The target is an SCP2 domain-containing protein from the Asgard group.

Target sequence: MGEARTESEKVLKLINENTKAQKIISAENWNVVFQFELDGEPEPFYIEIKDGTSNLKSGTHPDPTLIIAGEGGSIARASRGQGDFTHSISREEVEVKKGKIIELIRYGRAIAAALRGKK

Starting nanobody, numbered sequentially along the chain: QVQLAESGGGLVQAGGSLRLSCAASGRIGLVLLNGWFRQAPGKERDFVAGIDLDESGTYYADSVKGRFTITRDNYKNTLYLQMDSLKPEDTAVYYCKGFEIFRDGDGVENVWGQGTLVTVSS

All structures and outcomes here are computed predictions, and none is a measurement of binding.

## Variant 1: G57K

G57, in the binder's CDR2 loop, makes no lasting contact with the target. What happens when it becomes a long, positively charged lysine?

Result: G57K is predicted to be very harmful, and the starting design stays. The model can no longer place the binder reliably. Lysine may lack room, or the loop may need a backbone shape that favors glycine.

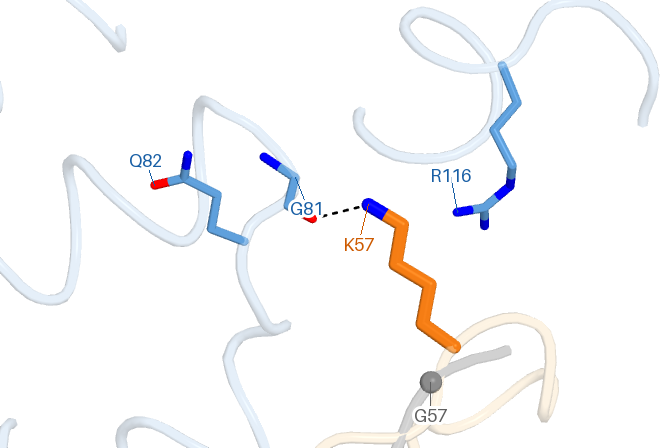
G57K, with the old residue in gray, the new side chain in orange and target G81, Q82 and R116 in blue. Each close-up shows one of several predicted models, with close polar atoms joined by dashes; some don't hold up in repeat predictions, and the text doesn't count them.

## Variant 2: F99L

The ring of F99, in CDR3, rests against target T86 and I101. How does leucine, smaller but still hydrophobic, compare?

Result: This variant is expected to be a weaker binder, so F99 stays. Leucine touches target T86, I89 and S90 but misses I101. Elsewhere, binder G105 gains a backbone hydrogen bond to target I101, and target H87 trades its contact with binder Y59 for one with N34. The ring's reach may be worth more than these gains.

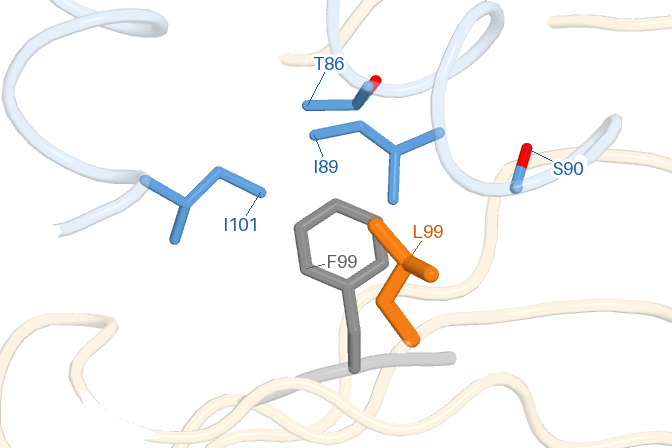
F99L beside target T86, I89, S90 and I101.

## Variant 3: K97Y

K97 of CDR3 lies against target S90 and hydrogen-bonds to its backbone. What does a tyrosine do here?

Result: By the model, the variant is far less likely to bind, and it is dropped. No dependable binding arrangement emerges, perhaps because a rigid ring cannot fit where a slender, flexible lysine does.

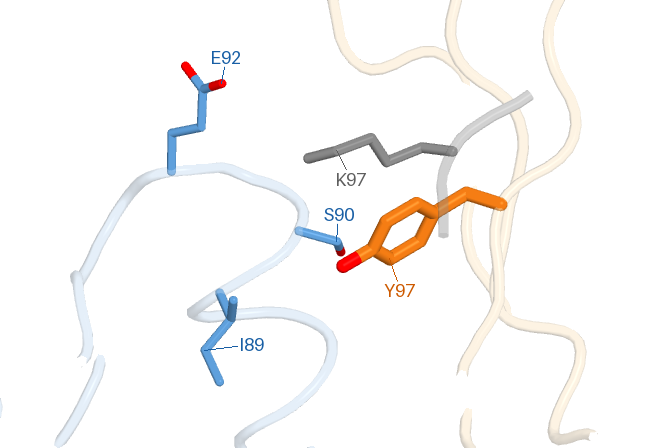
K97Y with target I89, S90 and E92.

## Variant 4: N34S and D104E

N34 of CDR1 hydrogen-bonds to target T86 and S90, while D104 of CDR3 only grazes target K100. What follows from shortening the first and lengthening the second?

Result: Together the substitutions are predicted to be very harmful, and neither is kept. The modelled complex becomes uncertain. Serine may be too short for asparagine's hydrogen bonds, but the two effects cannot be separated.

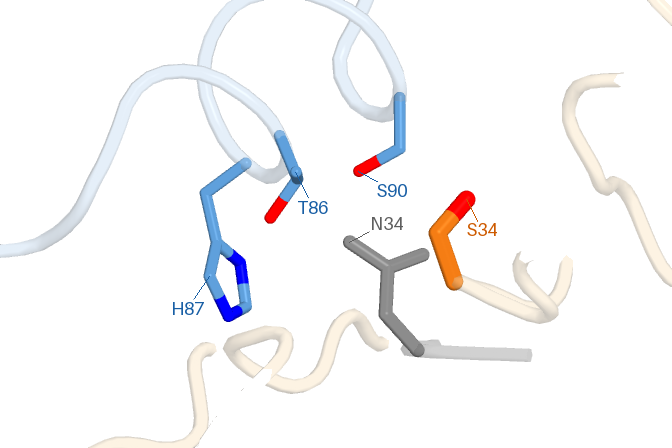
N34S with target T86, H87 and S90.

## Variant 5: L53A

L53 of CDR2 touches target I105, and its backbone hydrogen-bonds to target D84. What if its side chain is trimmed to a methyl group?

Result: L53A is predicted to be helpful, and this becomes the best design so far. Alanine keeps both interactions, although binder K97 stops resting against target S90. The contacts do not explain the gain; possibly the smaller residue lets the loop settle more easily.

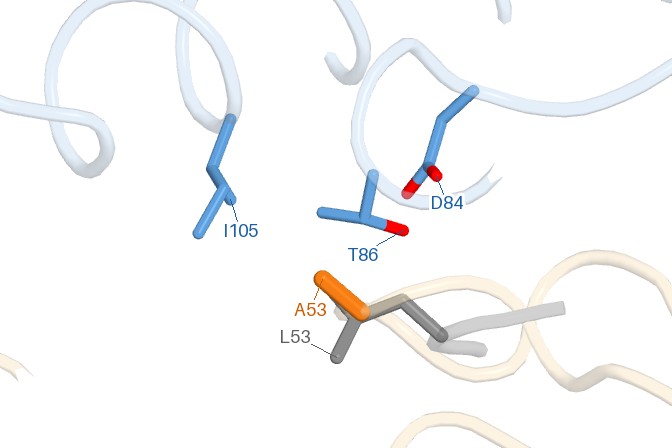
L53A near target D84, T86 and I105.

## Variant 6: Y59D

In this design, Y59 of CDR2 lies across target Q82, G83 and H87. How does a short, negatively charged aspartate fare there?

Result: A much weaker binder is expected, and the substitution is discarded. The model finds no convincing way to seat the nanobody. Aspartate probably cannot cover the surface that a ring does, and its charge is costly to shield from water.

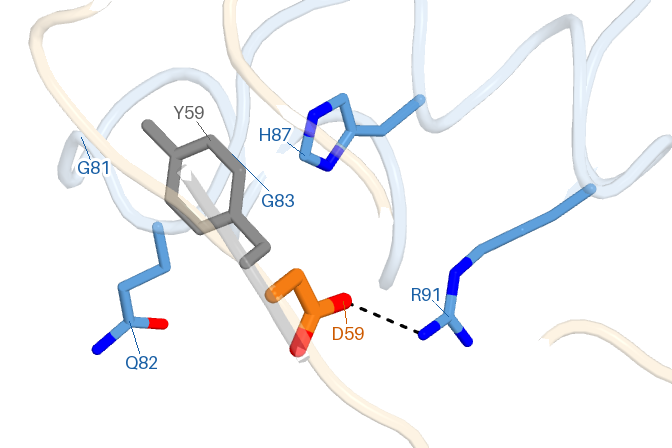
Y59D with target G81, Q82, G83, H87 and R91.

## Variant 7: Y59W

What if the same tyrosine, against target Q82, G83 and H87, instead becomes tryptophan, with its two fused rings?

Result: The variant is more likely to bind, by the model, so Y59W joins L53A in the best design so far. Tryptophan touches the same residues. A broad, flat face may suit this patch, where the target's glycine leaves the backbone exposed.

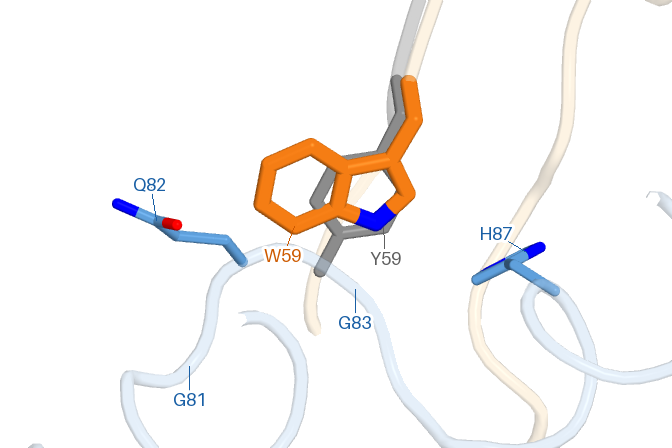
Y59W beside target G81, Q82, G83 and H87.

## Variant 8: L33V

L33 of CDR1 has no consistent contact with the target. Does exchanging it for the shorter valine matter?

Result: L33V is predicted to be very harmful and is not carried forward. Valine makes no regular contact either. Binder L32 gains a contact with target T86, and binder N34 and K97 gain hydrogen bonds to the target backbone, while binder D54 loses touch with target R109. These shifts do not clearly explain the drop; leucine may support the loops from within.

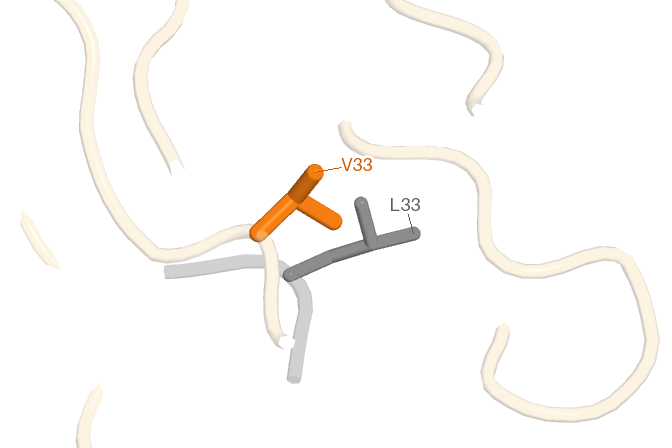
L33V, with no target residue close enough to be drawn.

## Variant 9: V108G

V108 of CDR3 nestles against target V96 and I101. What comes of removing its side chain?

Result: Binding is far less likely, by the model, so valine stays. The binder's position on the target becomes unclear. Glycine probably gives up a hydrophobic contact and loosens the loop as well.

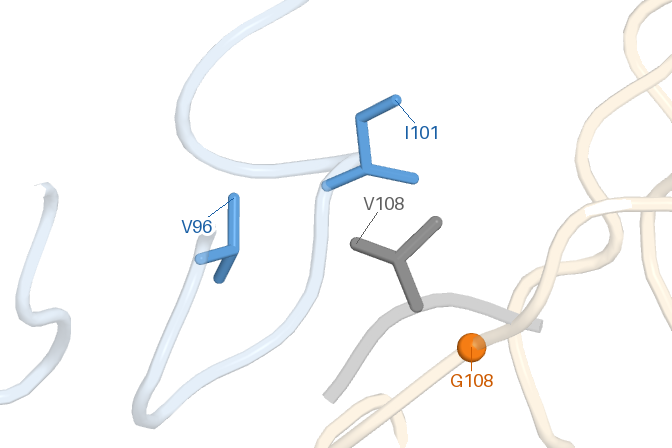
V108G laid onto the earlier design's pose, with target V96 and I101.

## Variant 10: A53P

Binder A53 touches target I105 and hydrogen-bonds through its backbone to target D84. How does proline, which stiffens a loop, behave here?

Result: The variant is expected to be a much weaker binder and is set aside. It yields no trustworthy complex. Proline has no backbone NH to donate, so it may break the bond to D84 or distort the loop.

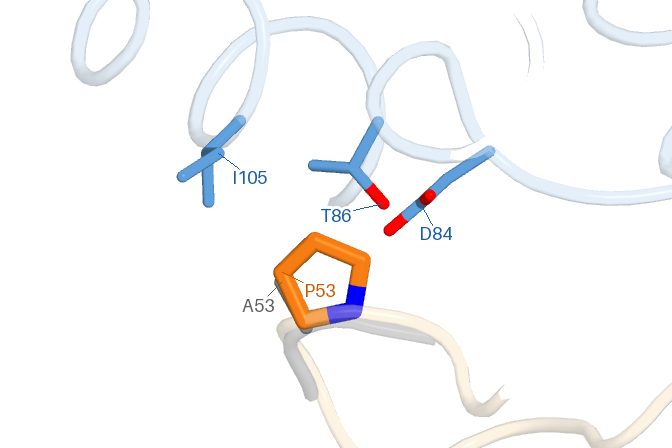
A53P laid onto the earlier design's pose, with target D84, T86 and I105.

## Variant 11: D52R

D52 of CDR2 hydrogen-bonds to target H87 and the backbone of target D84, yet it also sits against D84, close to another negative charge. What does reversing the binder's charge do?

Result: D52R is predicted to be very harmful, and aspartate is retained. The model cannot settle on a binding geometry. Arginine is probably too long for this spot, and its side chain cannot accept hydrogen bonds as aspartate does.

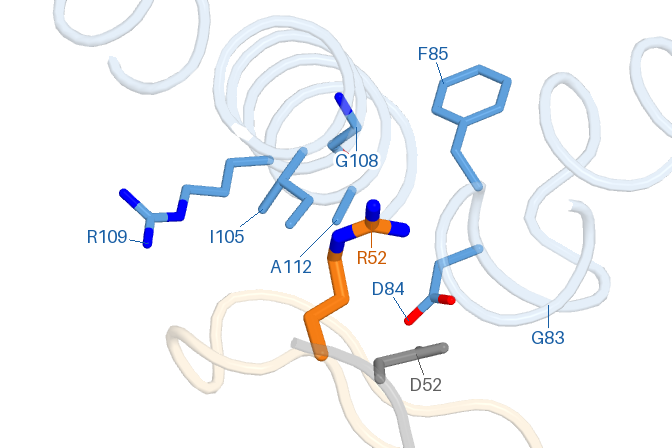
D52R among target G83, D84, F85, I105, G108, R109 and A112.

## Variant 12: D52H

Histidine is shorter than arginine and mostly neutral. How does it do in place of binder D52, against target D84 and H87?

Result: This variant too is far less likely to bind, by the model, and is dropped. Its placement is again doubtful. The two substitutions suggest that aspartate's compact shape and hydrogen bonds outweigh any repulsion from D84.

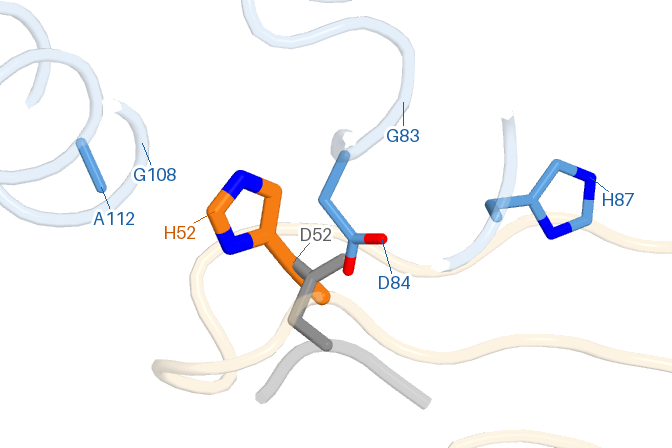
D52H among target G83, D84, H87, G108 and A112.

## Variant 13: V108L

Binder V108 meets the hydrophobic side chains of target V96 and I101. What does leucine, one carbon larger, make of this site?

Result: A weaker binder is expected, so V108 remains. Leucine keeps the contact with target I101 but loses V96. Since glycine also fares poorly, the site seems to prefer valine's particular size and shape.

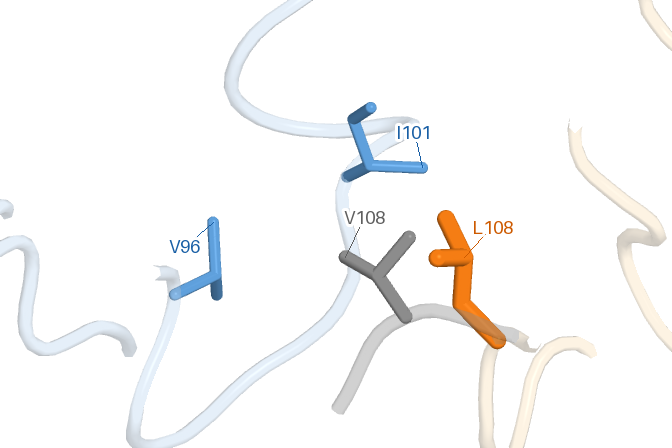
V108L beside target V96 and I101.

## Variant 14: I51V

I51 of CDR2 only brushes target H87. What is the effect of taking away one carbon?

Result: I51V is predicted to be harmless but brings no clear gain, and the best design so far keeps isoleucine. Valine brushes H87 just as lightly, so the missing carbon probably contributes little.

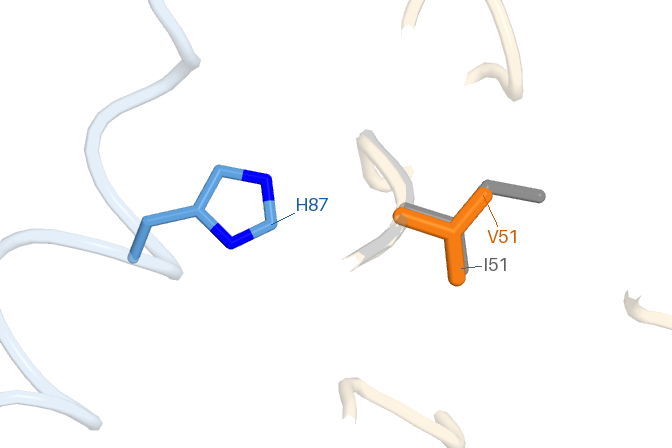
I51V with target H87.

## Variant 15: D54N

D54 of CDR2 leans on target R109. What happens with asparagine, which has nearly the same shape and no charge?

Result: The variant is expected to be a much weaker binder, and D54 stays. Asparagine still touches R109, binder K97 gains a hydrogen bond to target S90, and binder V108 reaches target I89. Lost attraction to the positive arginine is a plausible cause, although the modelled aspartate forms no salt bridge with it.

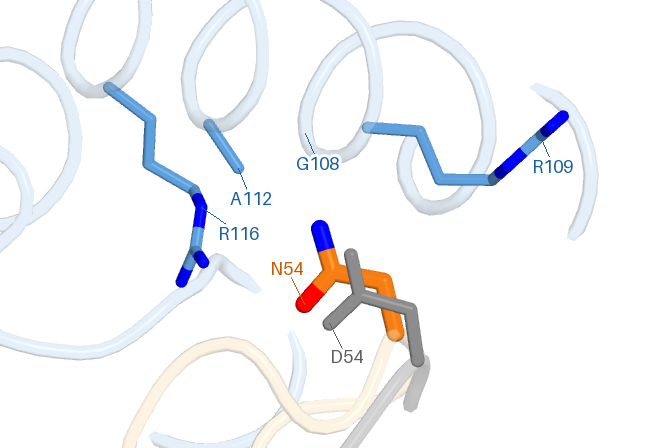
D54N near target G108, R109, A112 and R116.

## Variant 16: W59Y and G105T

Binder W59 covers target Q82, G83 and H87, while G105 of CDR3 just skims target K100. What if tyrosine returns and the glycine becomes threonine?

Result: The pair is predicted to be helpful, giving a new best design so far. Y59 covers the same patch and adds a hydrogen bond to the backbone of target G83, while T105 still only skims K100. Binder A53 and D54 lose their contacts with target I105 and R109, respectively.

This design differs from variant 5 only by G105T, yet it surpasses variant 7, which surpasses variant 5. That points to a benefit from threonine when Y59 is present. Its contacts do not explain this, though it may steady the loop.

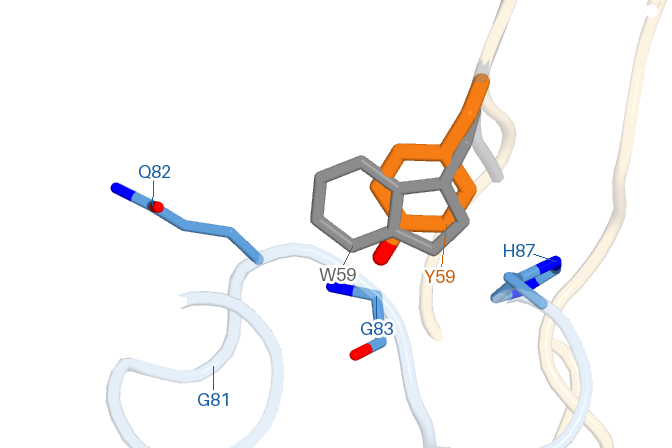
W59Y with target G81, Q82, G83 and H87.

## Variant 17: L32M and R103S

L32 of CDR1 is in faint contact with target T86 and I105, and R103 of CDR3 rests on target I102. How do a flexible methionine and a small serine change things?

Result: By the model, the variant is less likely to bind, and neither substitution is kept. M32 settles against target T86, the backbone of S103 hydrogen-bonds to target K100, and binder A53 regains target I105. However, position 103 leaves target I102, and binder I101 parts from target I101. The lost hydrophobic contact may outweigh the gains, but neither substitution can be blamed alone.

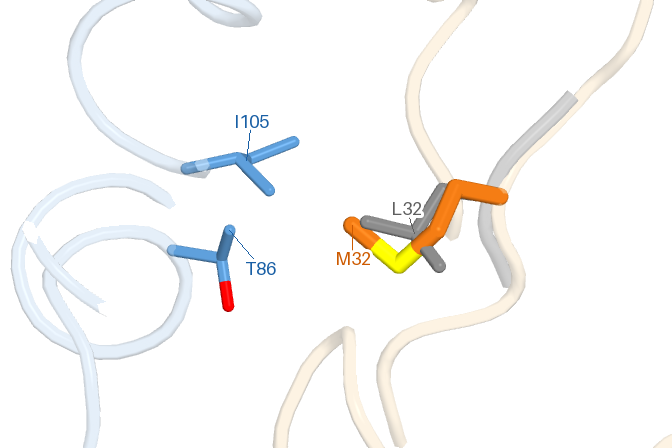
L32M beside target T86 and I105.

## What does this target want from a binder?

The best design overall is variant 16, which differs from the start by L53A and G105T and is expected to be a much stronger binder.

Its sequence: QVQLAESGGGLVQAGGSLRLSCAASGRIGLVLLNGWFRQAPGKERDFVAGIDADESGTYYADSVKGRFTITRDNYKNTLYLQMDSLKPEDTAVYYCKGFEIFRDTDGVENVWGQGTLVTVSS

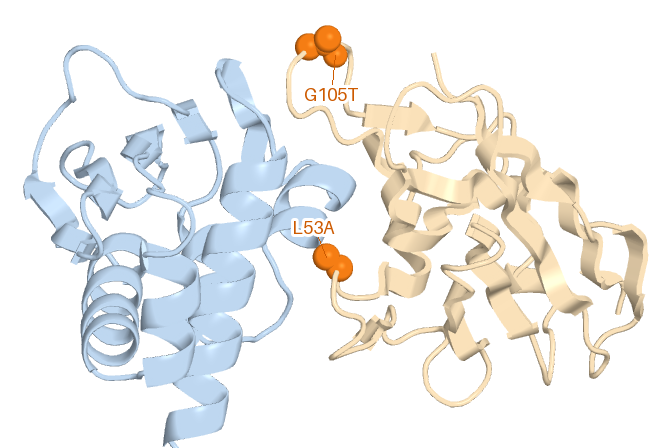
The whole final complex, with the target in pale blue, the binder in pale orange and the side chains that differ from the start as orange spheres.

The final interface is modelled with confidence. Along the target's stretch from Q82 to R91, the predictions favor compact hydrogen-bonding residues: binder N34 for target T86 and S90, and binder D52 for target D84 and H87. Position 53 does best as a small residue that keeps its backbone NH. Aromatic rings are preferred at position 59, over target Q82, G83 and H87, and at position 99, against target T86, I89, S90 and I101. The binder's slender K97 meets target S90, and its framework residues F37 and F47, which no variant tests, rest on target R91.

Around target K100, I101 and I102, CDR3 supplies close contact through binder I101, F102, R103 and E109, and binder D106 forms a salt bridge with K100. The predictions also favor L33, D54, G57, T105 and V108 in the binder, although none is a main contact in the final complex.

They disfavor bulky replacements at 52, 57 and 97, proline at 53, aspartate in place of the ring at 59 and neutralizing D54. They also argue for caution with modest-looking substitutions at 33, 99 and 108, since a variant can keep its hydrophobic character, even gain contacts, and still be predicted to bind more weakly.